The target, a bacterial endoribonuclease: MQKEIVYSDRAPEPGPYSQAIKYGNLVFVSGQTSDDPVTHEPVKDSVASQTQRILTHIQYILEAAGSGLEKVLKVNVYLSEWEHKKEMNTVYQKFFPHDPPARIAMAVKGLDAGLDVEIDCIAGC

The starting design, an 80-residue helical minibinder: SKDQADILEVQQRTEAVLAKLEASGEDYEKEIKILKRVIKSAKRMIERLKSAPPDAKGLIAQARSLKEMFTKYLDKVEAQ

This is the structural model for those sequences.
């Protein structure tokens, strides 16, 4: 069984990595930040808006893999400041309203382009 | 199909904008790179639509989303 590269035209172009890798019944999604899906420019608006954009991109990537948000098993959340967690959560719970996945959230020293949120995940499919 | 024709129209419009920017002699390296990716994406979507069953709701929704996203970008580029 070999890894499969997952690509969605509806999410930002990846760097020297894949948007996601599918292996067997698992999908490993790369960290997503608040980038415009066409221009790939960072969009540093509210933490809520950044979170909305990120989780929408993850949803598109999962759909390209034959998965979906309801199949997410584990989420990692990285925040520029711990104080952003509450605002991030107000959006996060709308994407995971039932039987939410396992999660870790932490504050990190910095994120690309000075953005405030980055999220990756592992899903079934 | 209507969705295939719509994506082809986006592809052709993008190719026209790309040709104008390449001929301008000005530095549009970033826009040219983005426009080339849009063309590639449009071509992939057309091929996927051609080989899919006519009731592929998920694929049709993706095509309509791409049309909207690319049209918005093209409008911005042509307005500058």
């Amino acid at each position: 069984m070999q890894k499969e590269i997952v690509y969605s035209d509806r999410a930002p172009e990846p760097g020297p990595y894949s948007q996601a890798i599918k292996y067997g019944n698992l999908v490993f999604v790369s960290g997503q930040t608040s980038d415009d899906p066409v221009t790939h420019e960072p969009v540093k608006d509210s933490v809520a808006s950044q979170t909305q954009r990120i989780l929408t991109h993850i949803q598109y990537i999962l759909e390209a893999a034959g998965s979906g948000l309801e199949k997410v098993l584990k989420v990692n959340v990285y925040l520029s400041e711990w104080e952003h967690k509450k605002e991030m959560n107000t959006v996060y719970q709308k994407f995971f309203p039932h039987d939410p996945p396992a999660r870790i959230a932490m504050a990190v020293k910095g994120l690309d382009a000075g953005l405030d949120v980055e999220i990756d995940c592992i899903a079934g499919c | 199909s209507k969705d295939q024709a719509d994506i082809l129209e986006v592809q052709q419009r993008t190719e026209a904008v790309l040709a104008k920017l390449e001929a301008s002699g000005e530095d549009y390296e970033k826009e040219i790179k983005i426009l080339k990716r849009v063309i590639k994406s449009a071509k992939r979507m057309i091929e996927r639509l051609k080989s899919a069953p006519p009731d592929a709701k998920g694929l049709i929704a993706q095509a309509r989303s791409l049309k909207e996203m690319f049209t918005k970008y093209l409008d911005k580029v042509e307005a500058q």

The site lies mainly on two target loops, one carrying the charged Asp9, Arg10 and Glu13, the other Pro37, Val38, Thr39 and His40. The binder faces them with helices 2 and 3. Structures and outcomes alike come from computer prediction, with nothing measured in a lab. Each trial is compared with the parent sequence, the best design up to that point.

## Trial 1: Position 73

What does Y73W do? Predicted affinity falls sharply. On helix 3, the binder's Tyr73 rests against target Val38 and Thr39, whereas the tryptophan variant cannot be placed reliably. The larger ring may not fit there.

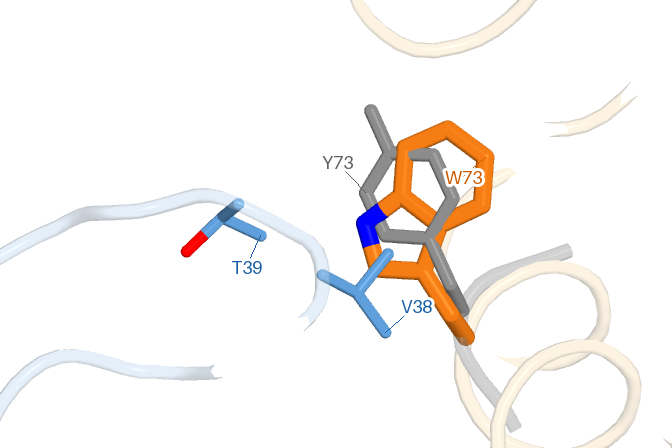
Y73W overlaid on the parent's pose, with the old side chain in gray, the new in orange, and target Val38 and Thr39 in blue. Each close-up shows one of several predicted models, with close polar atoms joined by dashes; the text goes by what most predictions agree on, which may be fewer bonds.

## Trial 2: Positions 38 and 73

How does V38D+Y73R fare? The modelled interaction gets much weaker, with no dependable docking. Binder Val38, on helix 2, only grazes the target's own Val38, which Tyr73 also covers. Both changes bring charge toward this nonpolar side chain, and either could be responsible.

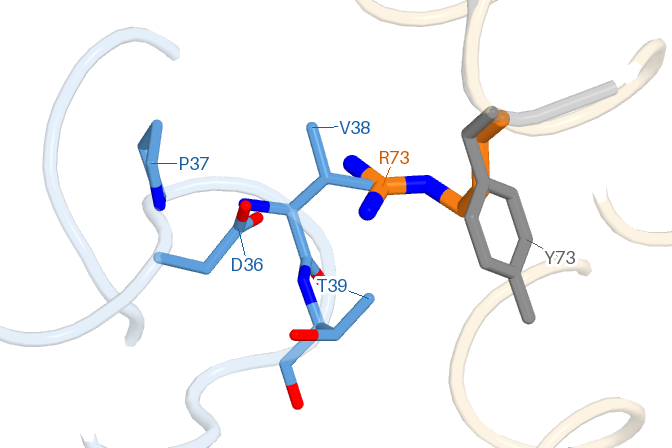
Y73R overlaid on the parent's pose, beside target Pro37, Val38 and Thr39.

## Trial 3: Position 44

What follows from R44Q? A large predicted loss. The binder's Arg44, on helix 2, forms a salt bridge with target Asp9, and with glutamine the placement becomes uncertain. A shorter, neutral side chain probably cannot replace that attraction.

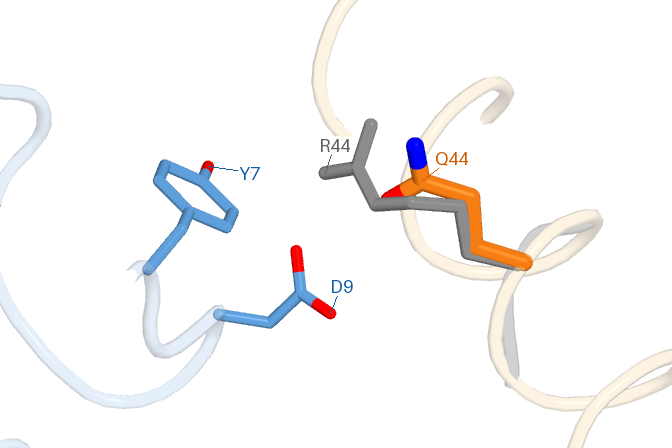
R44Q on the parent's pose, with target Tyr7 and Asp9.

## Trial 4: Positions 41 and 69

What about S41V+M69E? The modelled interface deteriorates badly, leaving no trustworthy arrangement. Binder Ser41 hydrogen-bonds to target Asp9, while Met69 lies against target Arg10, Pro37 and Val38. Valine lacks the hydroxyl and glutamate puts charge on a partly nonpolar surface, but their effects cannot be separated.

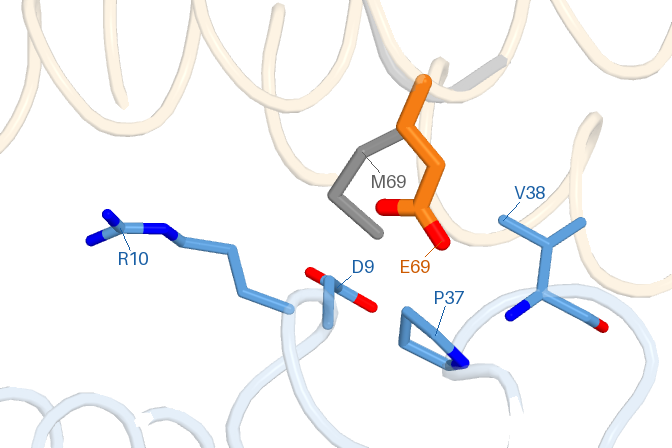
M69E on the parent's pose, among target Asp9, Arg10, Pro37 and Val38.

## Trial 5: Lysine at 73

How does Y73K compare? Predicted affinity drops steeply, and the binder has no clear position. Lysine is flexible and charged, so it likely cannot reproduce the broad contact that tyrosine makes with target Val38 and Thr39.

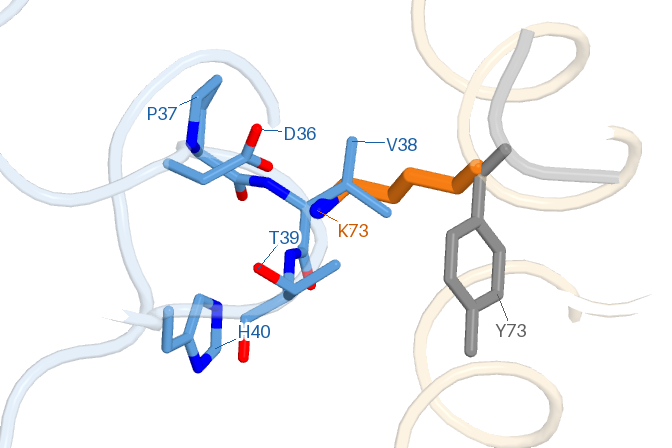
Y73K on the parent's pose, along the target loop from Asp36 to His40.

## Trial 6: Positions 37 and 66

Where does R37S+L66Q lead? To a far weaker modelled interaction, with no settled docking. Binder Arg37 leans on and hydrogen-bonds to target His40, and Leu66 sits against target Asp9 and Arg10. Serine's short reach, glutamine's polarity or both may be the cause.

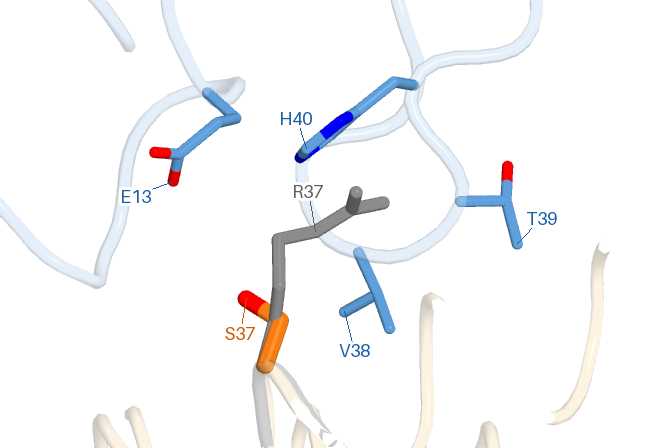
R37S on the parent's pose, near target Glu13, Thr39 and His40.

## Trial 7: Positions 41 and 44

What happens with S41H+R44W? The predicted loss is large. Binder Ser41 and Arg44 both make polar contacts with target Asp9, and with rings in their place no reliable complex emerges. Losing the arginine's charge may be enough, as R44Q suggests.

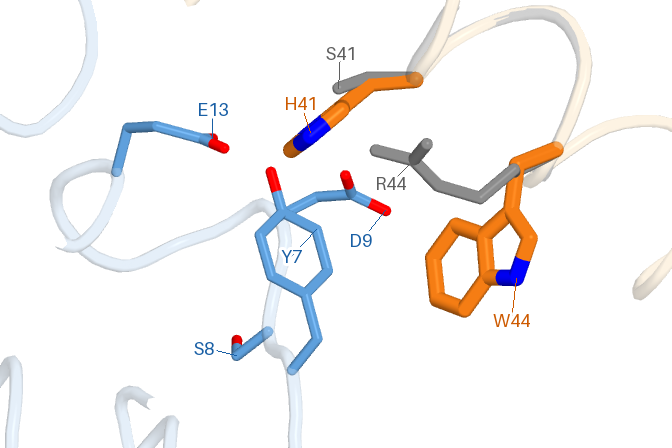
S41H+R44W on the parent's pose, facing target Tyr7, Asp9 and Glu13.

## Trial 8: Positions 6 and 62

What is the effect of D6N+Q62I? Predicted affinity falls a long way, and the docking becomes doubtful. Binder Asp6, on helix 1, has no lasting contact with the target, while Gln62, on helix 3, touches target Arg10. That makes the branched, nonpolar isoleucine the likelier cause, though it is not tested alone.

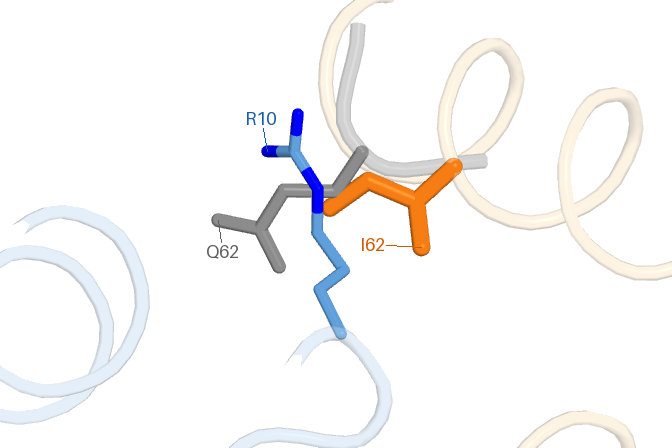
Q62I beside target Arg10.

## Trial 9: Glutamine at 41, lysine at 69

How does S41Q+M69K turn out? The modelled interface deteriorates severely, with no convincing placement. Glutamine may not reproduce serine's hydrogen bond to target Asp9. Lysine may be repelled by target Arg10 and cover Pro37 and Val38 less well than methionine.

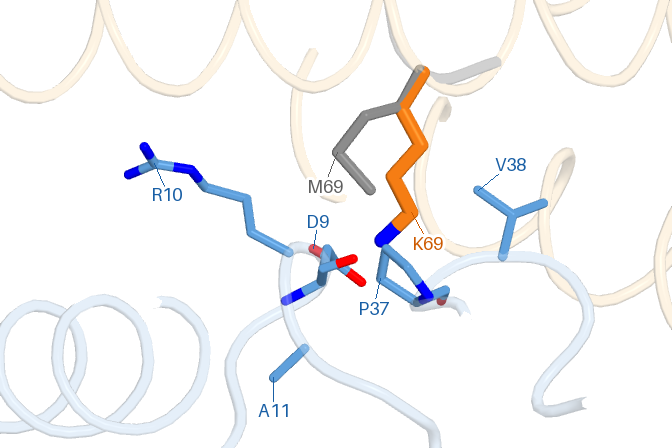
M69K on the parent's pose, near target Arg10, Pro37 and Val38.

## Trial 10: Positions 34 and 41

What does I34V+S41R do? Predicted affinity rises, and this variant becomes the parent sequence. On helix 2, Val34 keeps isoleucine's contacts with target Val38 and Thr39. Where Ser41 reached only target Asp9, Arg41 hydrogen-bonds to the target backbone at Asp9 and Pro37 and forms a salt bridge with Glu13.

Other binder residues adjust. Arg37 gains a hydrogen bond to the backbone of target Thr39, Arg44 pairs with target Glu13, and Met45 meets target Asp9, while Leu66 and Met69 leave target Arg10. A long, positive side chain spanning both loops plausibly explains the gain, although neither change is isolated.

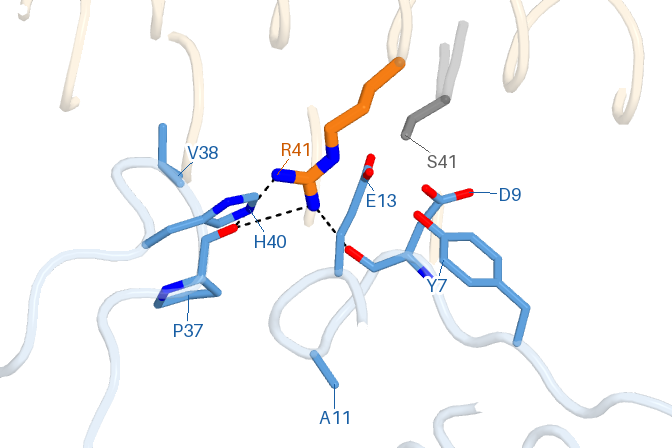
S41R among target Asp9, Glu13, Pro37 and their neighbours.

## Trial 11: Positions 34 and 38

What about V34T+V38M? The modelled interaction gets stronger, and both changes are carried forward. Binder Thr34, similar in shape to valine, still rests on target Val38 and Thr39. Met38 now lies against target Val38, which the shorter valine only brushed. Its extra reach may be what helps, but threonine could also contribute.

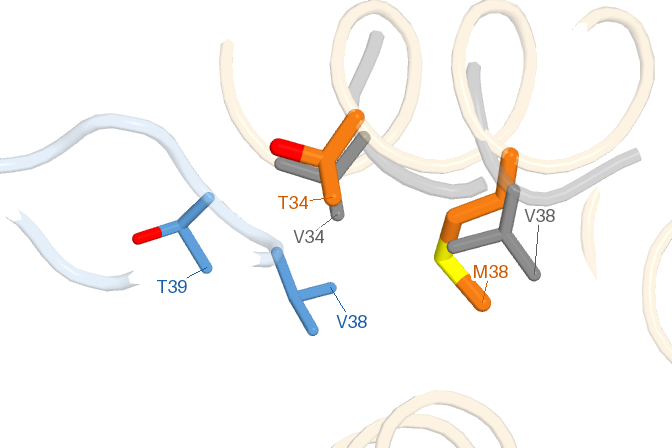
V34T+V38M against target Val38 and Thr39.

## Trial 12: Positions 41 and 62

How does R41S+Q62Y fare? It brings a large predicted loss and an uncertain placement. Serine removes binder Arg41's backbone hydrogen bonds and its salt bridges, here to target Asp9 and Glu13. Bulky tyrosine replaces Gln62, which in this parent touches target Ser8 and Arg10 and hydrogen-bonds to the Asp9 backbone. Either change could be costly.

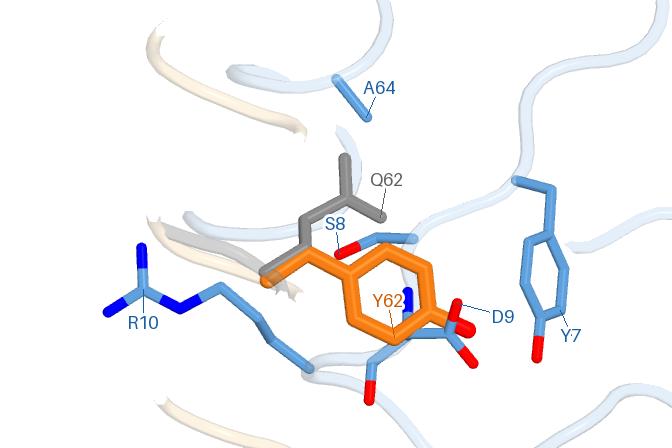
Q62Y on the parent's pose, near target Ser8, Asp9 and Arg10.

## Trial 13: Position 58

What follows from G58N? The modelled interface improves, so the change joins the parent sequence. Binder Gly58, on helix 3, has no consistent target contact, and asparagine only skims Glu63 and Ala64 on a target helix. So faint a contact does not explain the result.

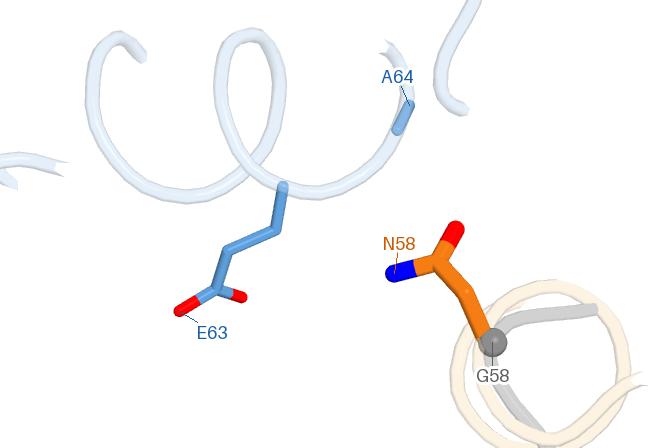
G58N opposite target Glu63 and Ala64.

## Trial 14: Leucine at 41

What happens with R41L? Predicted affinity falls heavily, and no dependable docking remains. Leucine can neither pair with target Asp9 nor donate arginine's hydrogen bonds to the Asp9 and Pro37 backbone. As a lone change, it supports the idea that Arg41's reach and polar tip anchor this interface.

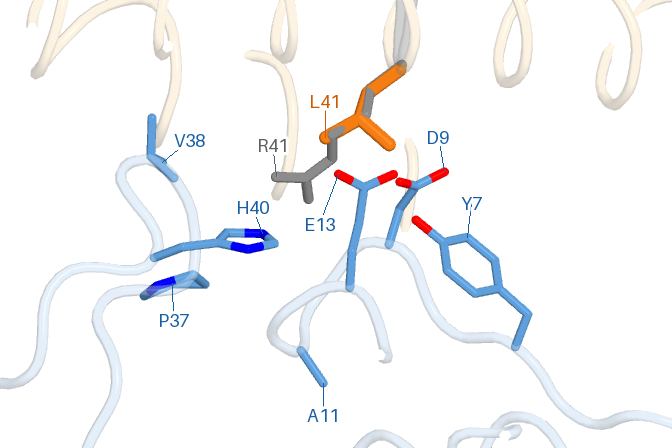
R41L on the parent's pose, among target Asp9, Glu13 and Pro37.

## Trial 15: Aspartate at 62

Where does Q62D lead? The modelled interaction becomes much weaker. Aspartate still touches target Arg10, but it loses glutamine's hydrogen bond to the backbone of target Asp9 and sets a negative charge near that acid. Binder Arg41 and Arg44 lose their salt bridges to Asp9, and Ser65 its hydrogen bond to Arg10. Repulsion probably unsettles the surrounding network.

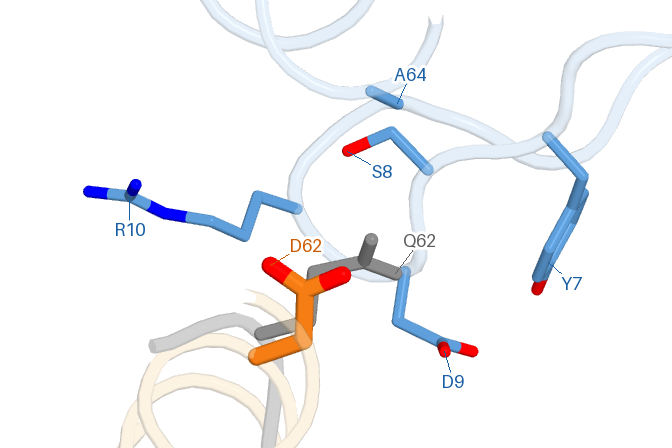
Q62D beside target Ser8, Asp9 and Arg10.

## Trial 16: Leucine at 38

How does M38L compare? The predicted loss is large. Leucine still contacts target Val38, as methionine did, but binder Phe70 no longer does. The branched side chain may disturb how its neighbours fit around the target valine, even though it is also nonpolar.

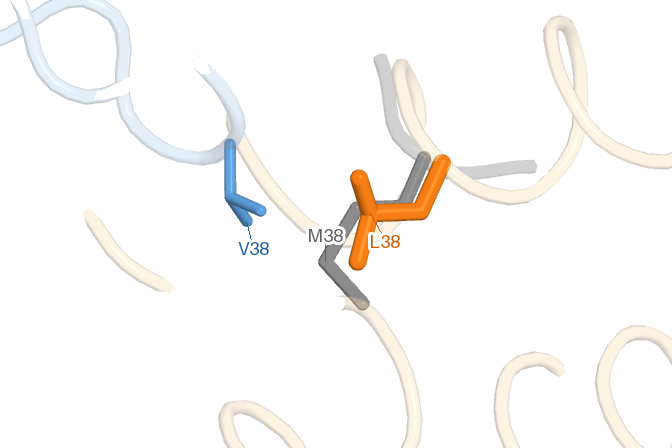
M38L next to target Val38.

## What this target wants

The best design comes from trial 13. It carries I34T+V38M+S41R+G58N relative to the start, and its predicted affinity is far higher.

Its sequence: SKDQADILEVQQRTEAVLAKLEASGEDYEKEIKTLKRMIKRAKRMIERLKSAPPDAKNLIAQARSLKEMFTKYLDKVEAQ

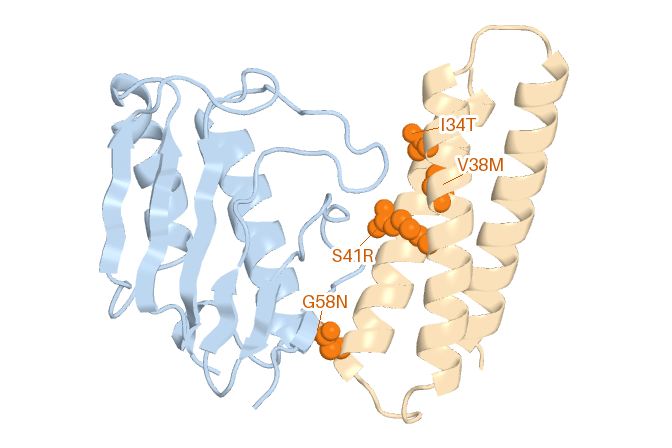
The whole final complex, with the target in pale blue, the binder in pale orange and the side chains that differ from the start as orange spheres.

Around target Asp9 and Glu13, the predictions favor long, positive side chains, supplied by binder Arg37, Arg41, Arg44 and Arg48. Arg41 also bonds to the backbone of both loops. Beside them, the binder's neutral, polar Gln62 and Ser65 hydrogen-bond to the target's Asp9 backbone and Arg10, respectively. Asparagine is preferred to glycine at binder position 58, for unclear reasons.

Around target Pro37, Val38 and Thr39, the predictions favor a closely fitted, uncharged surface made of binder Thr34, Met38, Met69, Phe70 and Tyr73. They disfavor adding charge to that surface, placing an acid at binder position 62, or giving up the arginines at 41 and 44. Shape appears to matter as well as chemistry, since even tryptophan for Tyr73 or leucine for Met38 brings a large predicted loss.